A nanobody against a DUF4429 domain protein

The starting design is a nanobody that meets its target, a DUF4429 domain-containing protein from unclassified Thermoplasmata, with its CDR loops and part of its framework. All structures and outcomes here are model predictions rather than experimental results.

Target sequence: MPDIIMEINAKKADIILYDNKIKINRRKRGGILGGIPQERVLMLKDISNVNFTPVLRFRTVYGFIQFVIKGAENRQYSGDPREYREVDSDENVVTFGYKEMPVFEGLRDAV

Starting nanobody, numbered sequentially along the chain: QVQLQESGGGLVQAGGSLRLSCAASGNIFSIRFMGWYRQAPGKEREFVAAIDLGGTTYYADSVKGRFTISRDNAKNTVYLQMNSLKPEDTAVYYCASRASRYWGQGTQVTVSS

The two are predicted to dock like this:
Amino acid sequence: MPDIIMEINAKKADIILYDNKIKINRRKRGGILGGIPQERVLMLKDISNVNFTPVLRFRTVYGFIQFVIKGAENRQYSGDPREYREVDSDENVVTFGYKEMPVFEGLRDAV
Amino acid sequence: QVQLQESGGGLVQAGGSLRLSCAASGNIFSIRFMGWYRQAPGKEREFVAAIDLGGTTYYADSVKGRFTISRDNAKNTVYLQMNSLKPEDTAVYYCASRASRYWGQGTQVTVSS
């Protein structure tokens, strides 16, 4: 059984980092489902890198972490806040707020 | 890439203490998140502890309260202080970079009863 290294209980999702995989369980927002799965499992061996956009306090309202998948077409984001709809609807991306940023920095560094 | 060199393993009596060291070198991103895993004979490798660059620590339940991970960022060295050792802690201990991406050669820890 894989070991749990890190568990993140965030506003948008619960994320568990295991020694070999990441499990993302997204929350429902008032019963309306987006076009992306609630549960996403990513094997660490399949992740080439992580793209990370911080929240800039008093300038932006969200940041995100994107898991870049080996051999797949990965959406590219400029970091412009106007991209929120595209970012928030990507199954390989988790958005977060300012207070959550330190735990997502830890996840970035672990992956 | 990253180079990881463990040291400090050995034989110790139950209830005793031992301190492992891991000297790391390589890409700065690869050394931001460092940790220890262990593998006992006939068992699967298991997570022990990790520390990120900011000093946040993560522990397996089986070692909480007995083991302390720390780092010296000036030396790029990670330490595992192991107290109250039990025979069940007997294993090869591996320094690791990022979750499970890079491993050292391992150092043997043997806890005698």
């Amino acid at each position: 059984m894989p070991d749990i290294i890190m568990e993140i209980n965030a506003k948008k999702a619960d994320i568990i980092l295991y020694d070999n995989k990441i499990k993302i369980n997204r929350r429902k927002r008032g019963g309306i489902l987006g076009g992306i799965p609630q549960e996403r499992v990513l094997m660490l061996k399949d992740i080439s890198n992580v793209n990370f956009t911080p929240v800039l306090r008093f300038r932006t309202v969200y940041g995100f972490i994107q898991f870049v998948i080996k051999g797949a077409e990965n959406r590219q984001y400029s970091g412009d806040p106007r991209e929120y709809r595209e970012v928030d609807s990507d199954e390989n991306v988790v958005t977060f707020g300012y207070k959550e940023m330190p735990v997502f920095e830890g996840l970035r560094d672990a992956v | 890439q990253v180079q990881l060199q463990e040291s400090g393993g050995g034989l110790v009596q139950a209830g005793g203490s031992l301190r492992l060291s891991c000297a790391a070198s390589g890409n700065i991103f690869s050394i931001r998140f460092m940790g220890w895993y262990r593998q006992a004979p006939g068992k699967e490798r298991e997570f022990v502890a990790a520390i990120d660059l900011g000093g946040t620590t993560y522990y397996a339940d089986s070692v909480k309260g007995r083991f302390t991970i720390s780092r010296d960022n000036a030396k790029n060295t990670v330490y595992l202080q192991m107290n109250s050792l039990k025979p069940e802690d007997t294993a090869v201990y591996y320094c690791a970079s990022r979750a499970s991406r890079y491993w050292g050669q391992g150092t043997q820890v043997t806890v005698s009863s």

CDR1 lies against the target's C-terminal helix, with Phe33 also reaching the strand that carries the target's Ile5 and Met6. Framework Phe47 packs on the target's Asp3 and Ile5 and makes a backbone hydrogen bond to Asp3. CDR3, from Arg98 to Arg101, hydrogen-bonds to the target's main chain. Each candidate mutates the parent, the best nanobody so far.

The first candidate changes Arg32 to His in CDR1. The arginine packs on the target's Asp109 and forms a salt bridge with it, despite the like charge of the target's Arg108 nearby. The predicted change in binding is a large decrease, and the parent stays. No reliable pose emerges. Histidine is shorter and mostly uncharged, so it probably cannot keep the salt bridge.

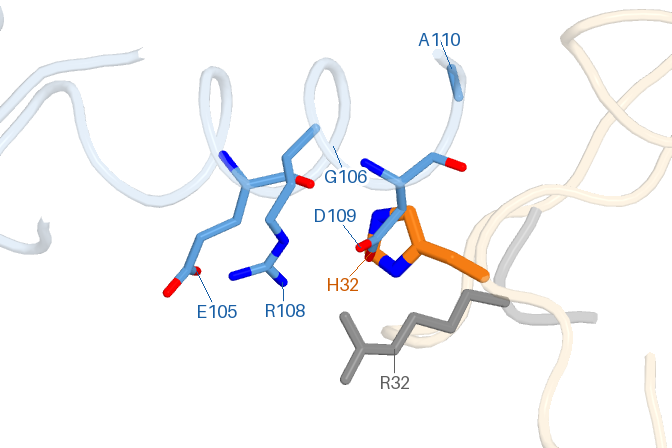
Arg32 to His, overlaid on the parent's pose near the target's Arg108 and Asp109, with the old side chain gray, the new one orange and target residues blue. Dashes in these pictures mark polar contacts in a single prediction; a bond that most other predictions lack is treated as absent in the text.

Next come Arg98 to Pro and Arg101 to Leu in CDR3. Both arginines hydrogen-bond to the backbone of the target's Val111, and Arg101 also to that of Leu44 and Ile47. The predicted binding outlook is strongly negative, and both mutations are dropped. The model cannot place this nanobody with confidence. Neither new side chain donates hydrogen bonds, and proline restricts the loop, so either could be responsible.

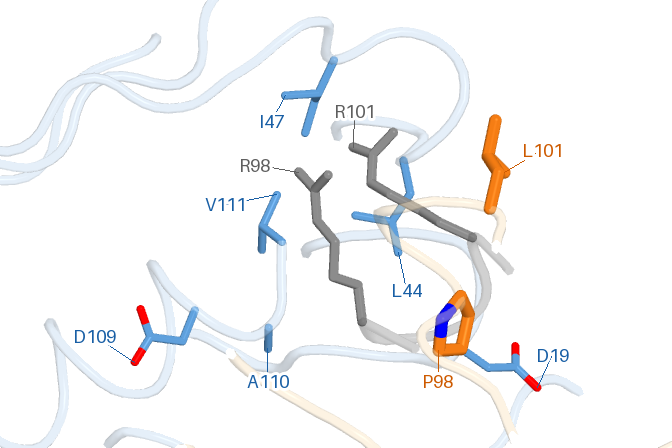
Arg98 to Pro and Arg101 to Leu, overlaid on the parent's pose near the target's Leu44, Ile47 and Val111.

In CDR2, a candidate changes Asp52 to Ser. The aspartate only grazes the target's helical Gly106. The mutation is predicted to help binding, and this becomes the parent. Ser52 has no lasting contact with the target, so no new interaction explains the gain. Removing a negative charge near a helix bearing the target's Glu105 and Asp109 may relieve some repulsion.

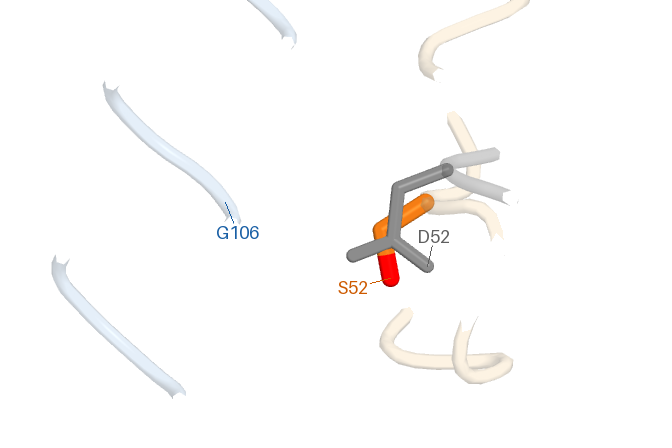
Asp52 to Ser beside the target's Gly106.

Arg32 to His is then paired with Ser100 to Asp. Arg32 has its salt bridge to the target's Asp109, while Ser100 in CDR3 hydrogen-bonds to the backbone of the target's Asp19. The variant shows greatly reduced predicted binding and is set aside, with no dependable pose. Asp100 would put one carboxylate near another, but His32 was already damaging alone, so we learn little about position 100.

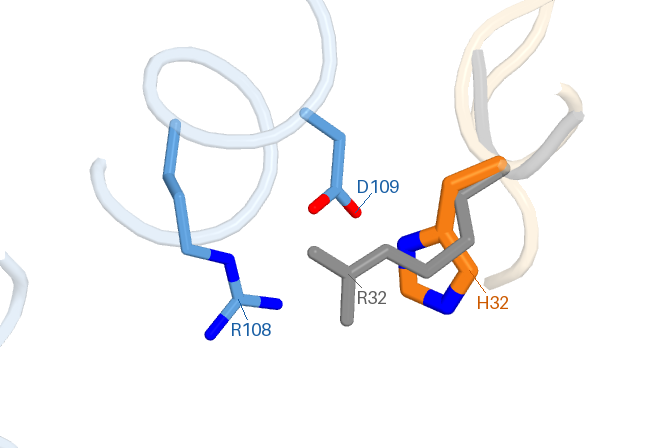
Arg32 to His, overlaid on the parent's pose beside the target's Arg108 and Asp109.

Another candidate combines Tyr58 to Phe with Arg98 to Asn. Tyr58 in CDR2 packs on the target's Met6, and in this parent Arg98 just brushes the target's Asp109, Ala110 and Val111. Its predicted affinity comes out far behind the parent's, so neither mutation is kept. The pose is uncertain. Phenylalanine keeps the ring while asparagine gives up reach and charge, which makes position 98 my suspect, though the pair does not separate them.

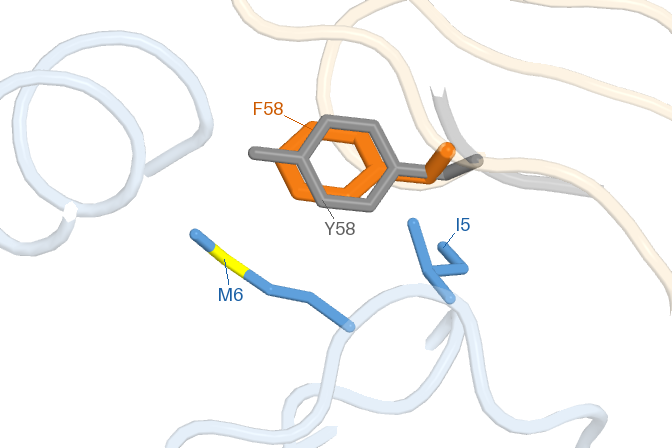
Tyr58 to Phe beside the target's Ile5 and Met6.

Next are Ser30 to Asp in CDR1 and Ala99 to Thr in CDR3. Ser30 makes no steady contact, and Ala99 shares a main-chain hydrogen bond with the target's Ala110. The candidate is predicted to rank above the parent as a binder, and both mutations carry forward. Asp30 stays off the target. Thr99 packs on the target's Ile5, Asp19 and Leu44 and hydrogen-bonds to the backbone of Ala110, while framework Tyr37 loses its packing on Asp19. Threonine plausibly fills space that alanine left open, offering both a methyl and a hydroxyl, but it is not tested apart from Asp30.

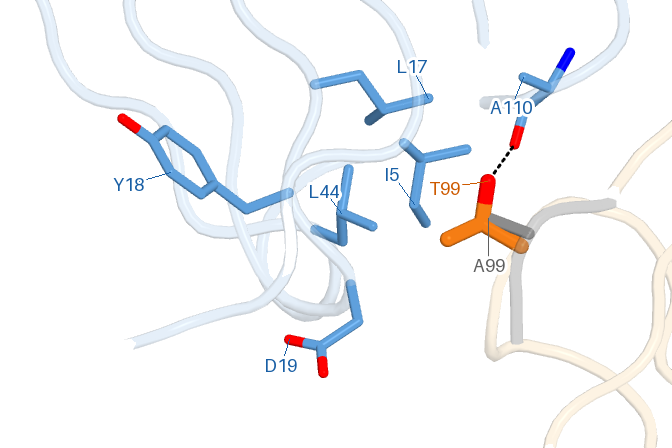
Ala99 to Thr among the target's Ile5, Asp19, Leu44 and Ala110.

On this parent, a candidate makes Phe33 to Ala and Tyr58 to Val. Phe33 packs on the target's Ile5, Met6, Asp109 and Ala110, and Tyr58 on Met6. Computed binding falls sharply, and the parent stands. No convincing complex forms in the model. Removing both rings probably strips much of the nonpolar cover from the target's strand, though their shares are unknown.

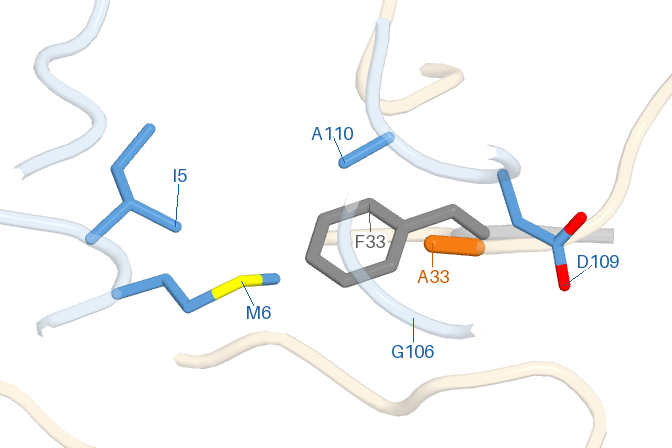
Phe33 to Ala, overlaid on the parent's pose near the target's Ile5, Met6, Asp109 and Ala110.

Elsewhere in CDR1, Phe29 to Asp alters a residue with no consistent target contact. The predicted outlook for binding is about neutral, and the parent is retained. Asp29 makes no steady contact either, which presumably explains why so drastic a chemical change matters so little.

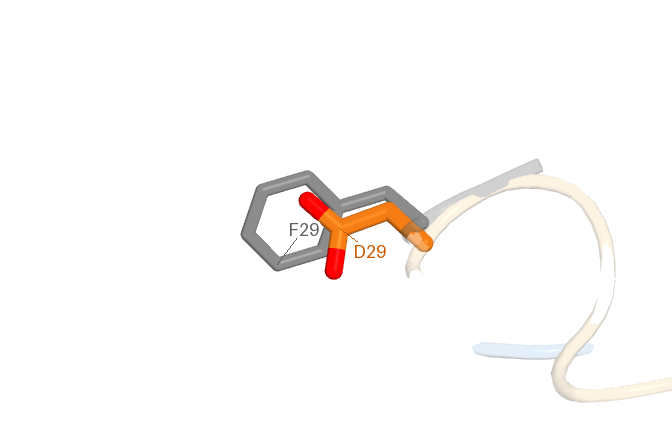
Phe29 to Asp, with no target residue close enough to be drawn.

Back in CDR3, Ser100 to Asn comes with Arg101 to Gly. Ser100 hydrogen-bonds to the target's backbone at Asp19, and Arg101 now does so at Ile47 and Val111. The pair is predicted to hurt binding badly and is discarded. Its placement is unresolved. Glycine removes the arginine's donors and may loosen the loop, while asparagine may fit poorly in the serine's place.

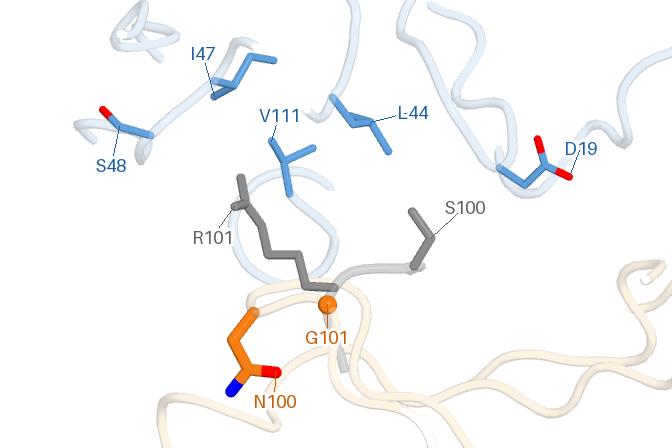
Ser100 to Asn and Arg101 to Gly, overlaid on the parent's pose near the target's Asp19, Ile47 and Val111.

Phe33 to Tyr adds a hydroxyl to the ring lying between the target's strand, at Ile5 and Met6, and its helix, at Asp109 and Ala110. This variant shows much weaker modelled binding and is not kept. Tyr33 still packs on the helix but loses Ile5 and Met6. I infer a snug, nonpolar site that accommodates the hydroxyl poorly.

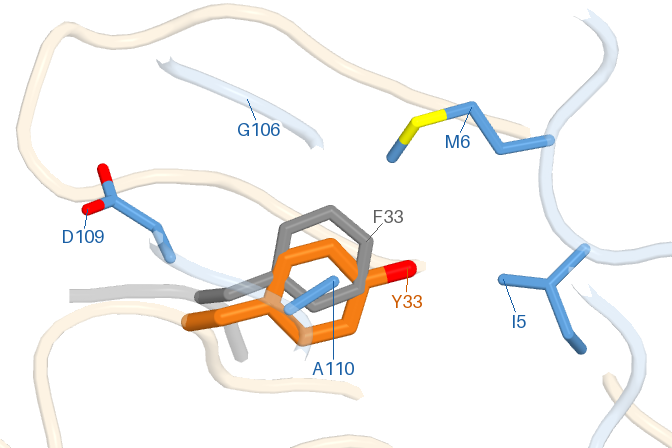
Phe33 to Tyr among the target's Ile5, Met6, Asp109 and Ala110.

Phe29 to Asp is now combined with Leu53 to Val in CDR2. Neither original residue touches the target consistently. Predicted affinity comes out ahead, and this becomes the parent, with both mutations. Asp29 remains out of contact, and Val53 lightly touches the target's Asp109. The nanobody's Arg98 trades its hydrogen bond to Val111 for packing there, and gains hydrogen bonds to the backbone of the target's Arg108 and Asp109. Since Asp29 alone was about neutral on the same parent, Val53 probably makes the difference, perhaps by letting the loops settle against the helix.

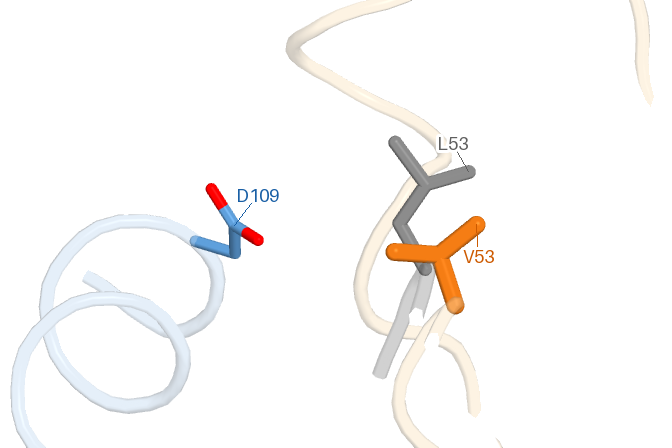
Leu53 to Val beside the target's Asp109.

The next candidate pairs Phe33 to Tyr with Thr99 to Ala. Phe33 spans the target's strand and helix, while Thr99 packs on the target's Asp19 and Leu44 and bonds to the Ala110 backbone through both main chain and side chain. It is predicted to rank far below the parent as a binder, and is dropped. No pose is trustworthy. Tyr33 was harmful alone and could suffice here, so the threonine's own worth remains unsettled.

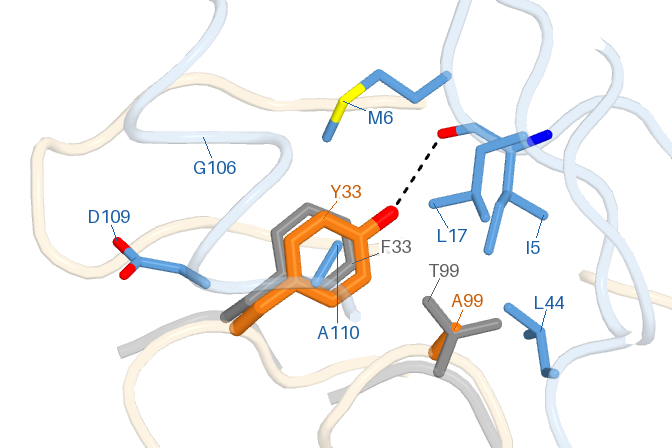
Phe33 to Tyr and Thr99 to Ala near the target's Ile5, Met6, Leu44 and Ala110.

Phe33 to Asn puts a small amide in place of the ring that packs on the target's Ile5, Met6, Asp109 and Ala110. The predicted effect on binding is a steep drop, and the parent stays. The model finds no secure pose. Together with tyrosine, this suggests that the site needs nonpolar bulk of closely matched shape.

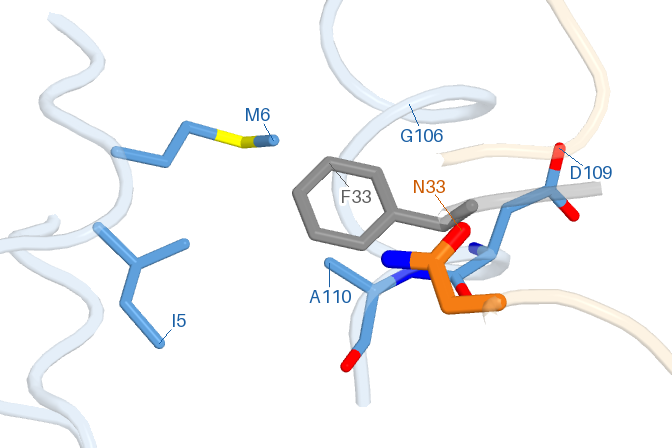
Phe33 to Asn near the target's Ile5, Met6, Asp109 and Ala110.

Arg98 to His changes the residue that now hydrogen-bonds to the backbone of the target's Arg108 and Asp109 and packs on Val111. The computed binding outlook is far poorer, so the arginine stays. His98 only skims the target's Asp109, Ala110 and Val111, and the nanobody's Ser100 loses its bond to Asp19. The end of a helix exposes carbonyls that suit a long, positively charged donor, and histidine probably lacks the reach and charge.

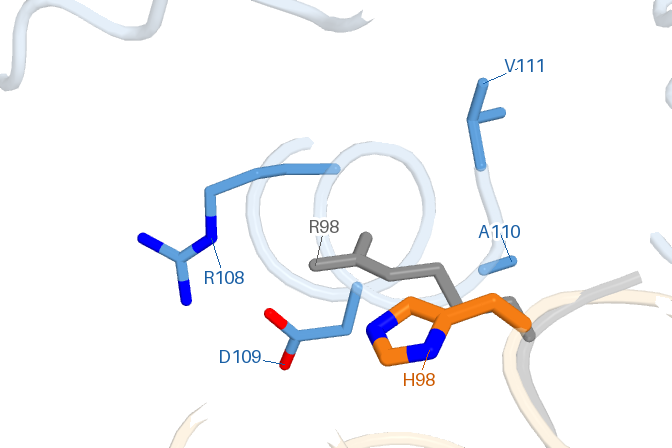
Arg98 to His beside the target's Arg108, Asp109, Ala110 and Val111.

Arg98 to Tyr is tried with Thr99 to Leu. Arg98 engages the end of the target's helix, and Thr99 sits against the target's Asp19, Leu44 and Ala110. The combination is predicted to harm binding severely and is not carried forward. No clear pose results. Tyrosine lacks the arginine's charge, and leucine loses the hydroxyl and may crowd its site; either could account for the result.

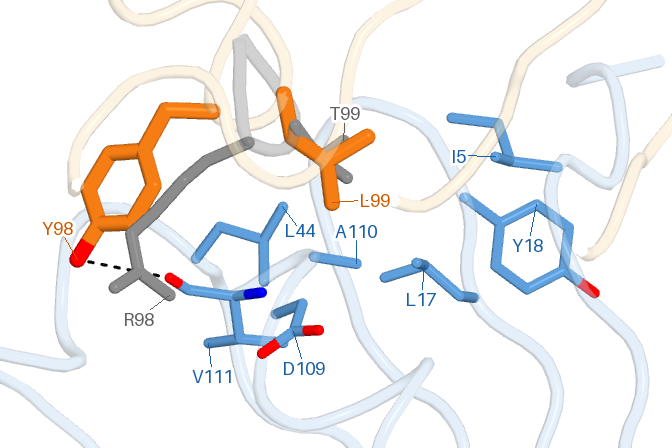
Arg98 to Tyr and Thr99 to Leu near the target's Leu44, Asp109, Ala110 and Val111.

Another candidate makes Arg32 to Glu and Arg101 to Met. Arg32 pairs with the target's Asp109, and Arg101 hydrogen-bonds to the backbone of the target's Val111. The variant shows far weaker predicted binding, leaving the parent in place. Its pose cannot be fixed with confidence. Glutamate would face a like charge at Asp109 and methionine cannot supply the hydrogen bond, so both may contribute.

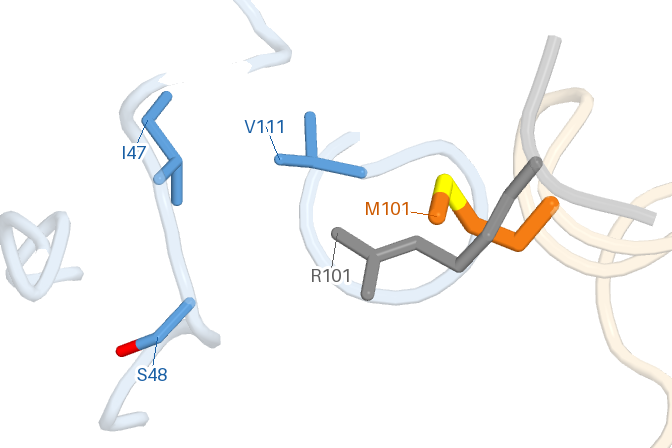
Arg101 to Met, overlaid on the parent's pose near the target's Ile47, Ser48 and Val111.

The best design overall therefore carries Phe29 to Asp, Ser30 to Asp, Asp52 to Ser, Leu53 to Val and Ala99 to Thr. It is predicted to bind far better than the starting design, with a confidently modelled interface.

Final nanobody: QVQLQESGGGLVQAGGSLRLSCAASGNIDDIRFMGWYRQAPGKEREFVAAISVGGTTYYADSVKGRFTISRDNAKNTVYLQMNSLKPEDTAVYYCASRTSRYWGQGTQVTVSS

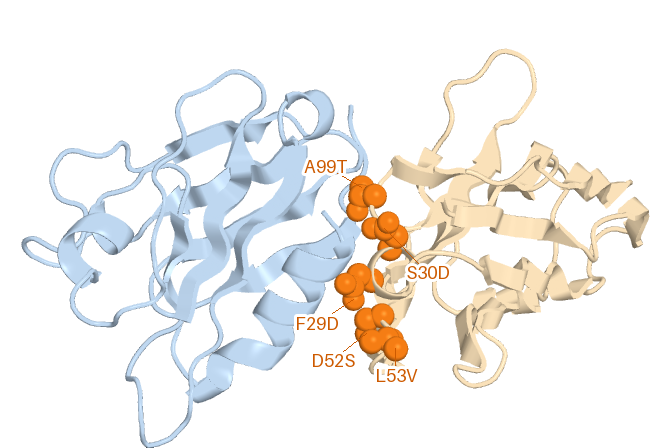
The whole final complex, with the target pale blue, the nanobody pale orange and the side chains that differ from the start as orange spheres.

For this target, the predictions favor a nonpolar ring between strand and helix, with hydrogen-bond donors around it. The nanobody's Phe33 supplies the ring, supported by Phe47 on the target's Asp3 and Ile5 and by Tyr58 on Ile5 and Met6. They also favor Arg32 against the target's Asp109 and Arg98 against the backbone at the helix end. Thr99, Ser100 and Arg101 provide compact packing and further backbone bonds, although mutations there only ever came in pairs. At the rim, the smaller, neutral Ser52 and probably Val53 are preferred, while position 29 tolerates aspartate. The predictions argue against adding polarity or removing the ring at position 33, and against trading the interface arginines for residues without their reach and positive charge.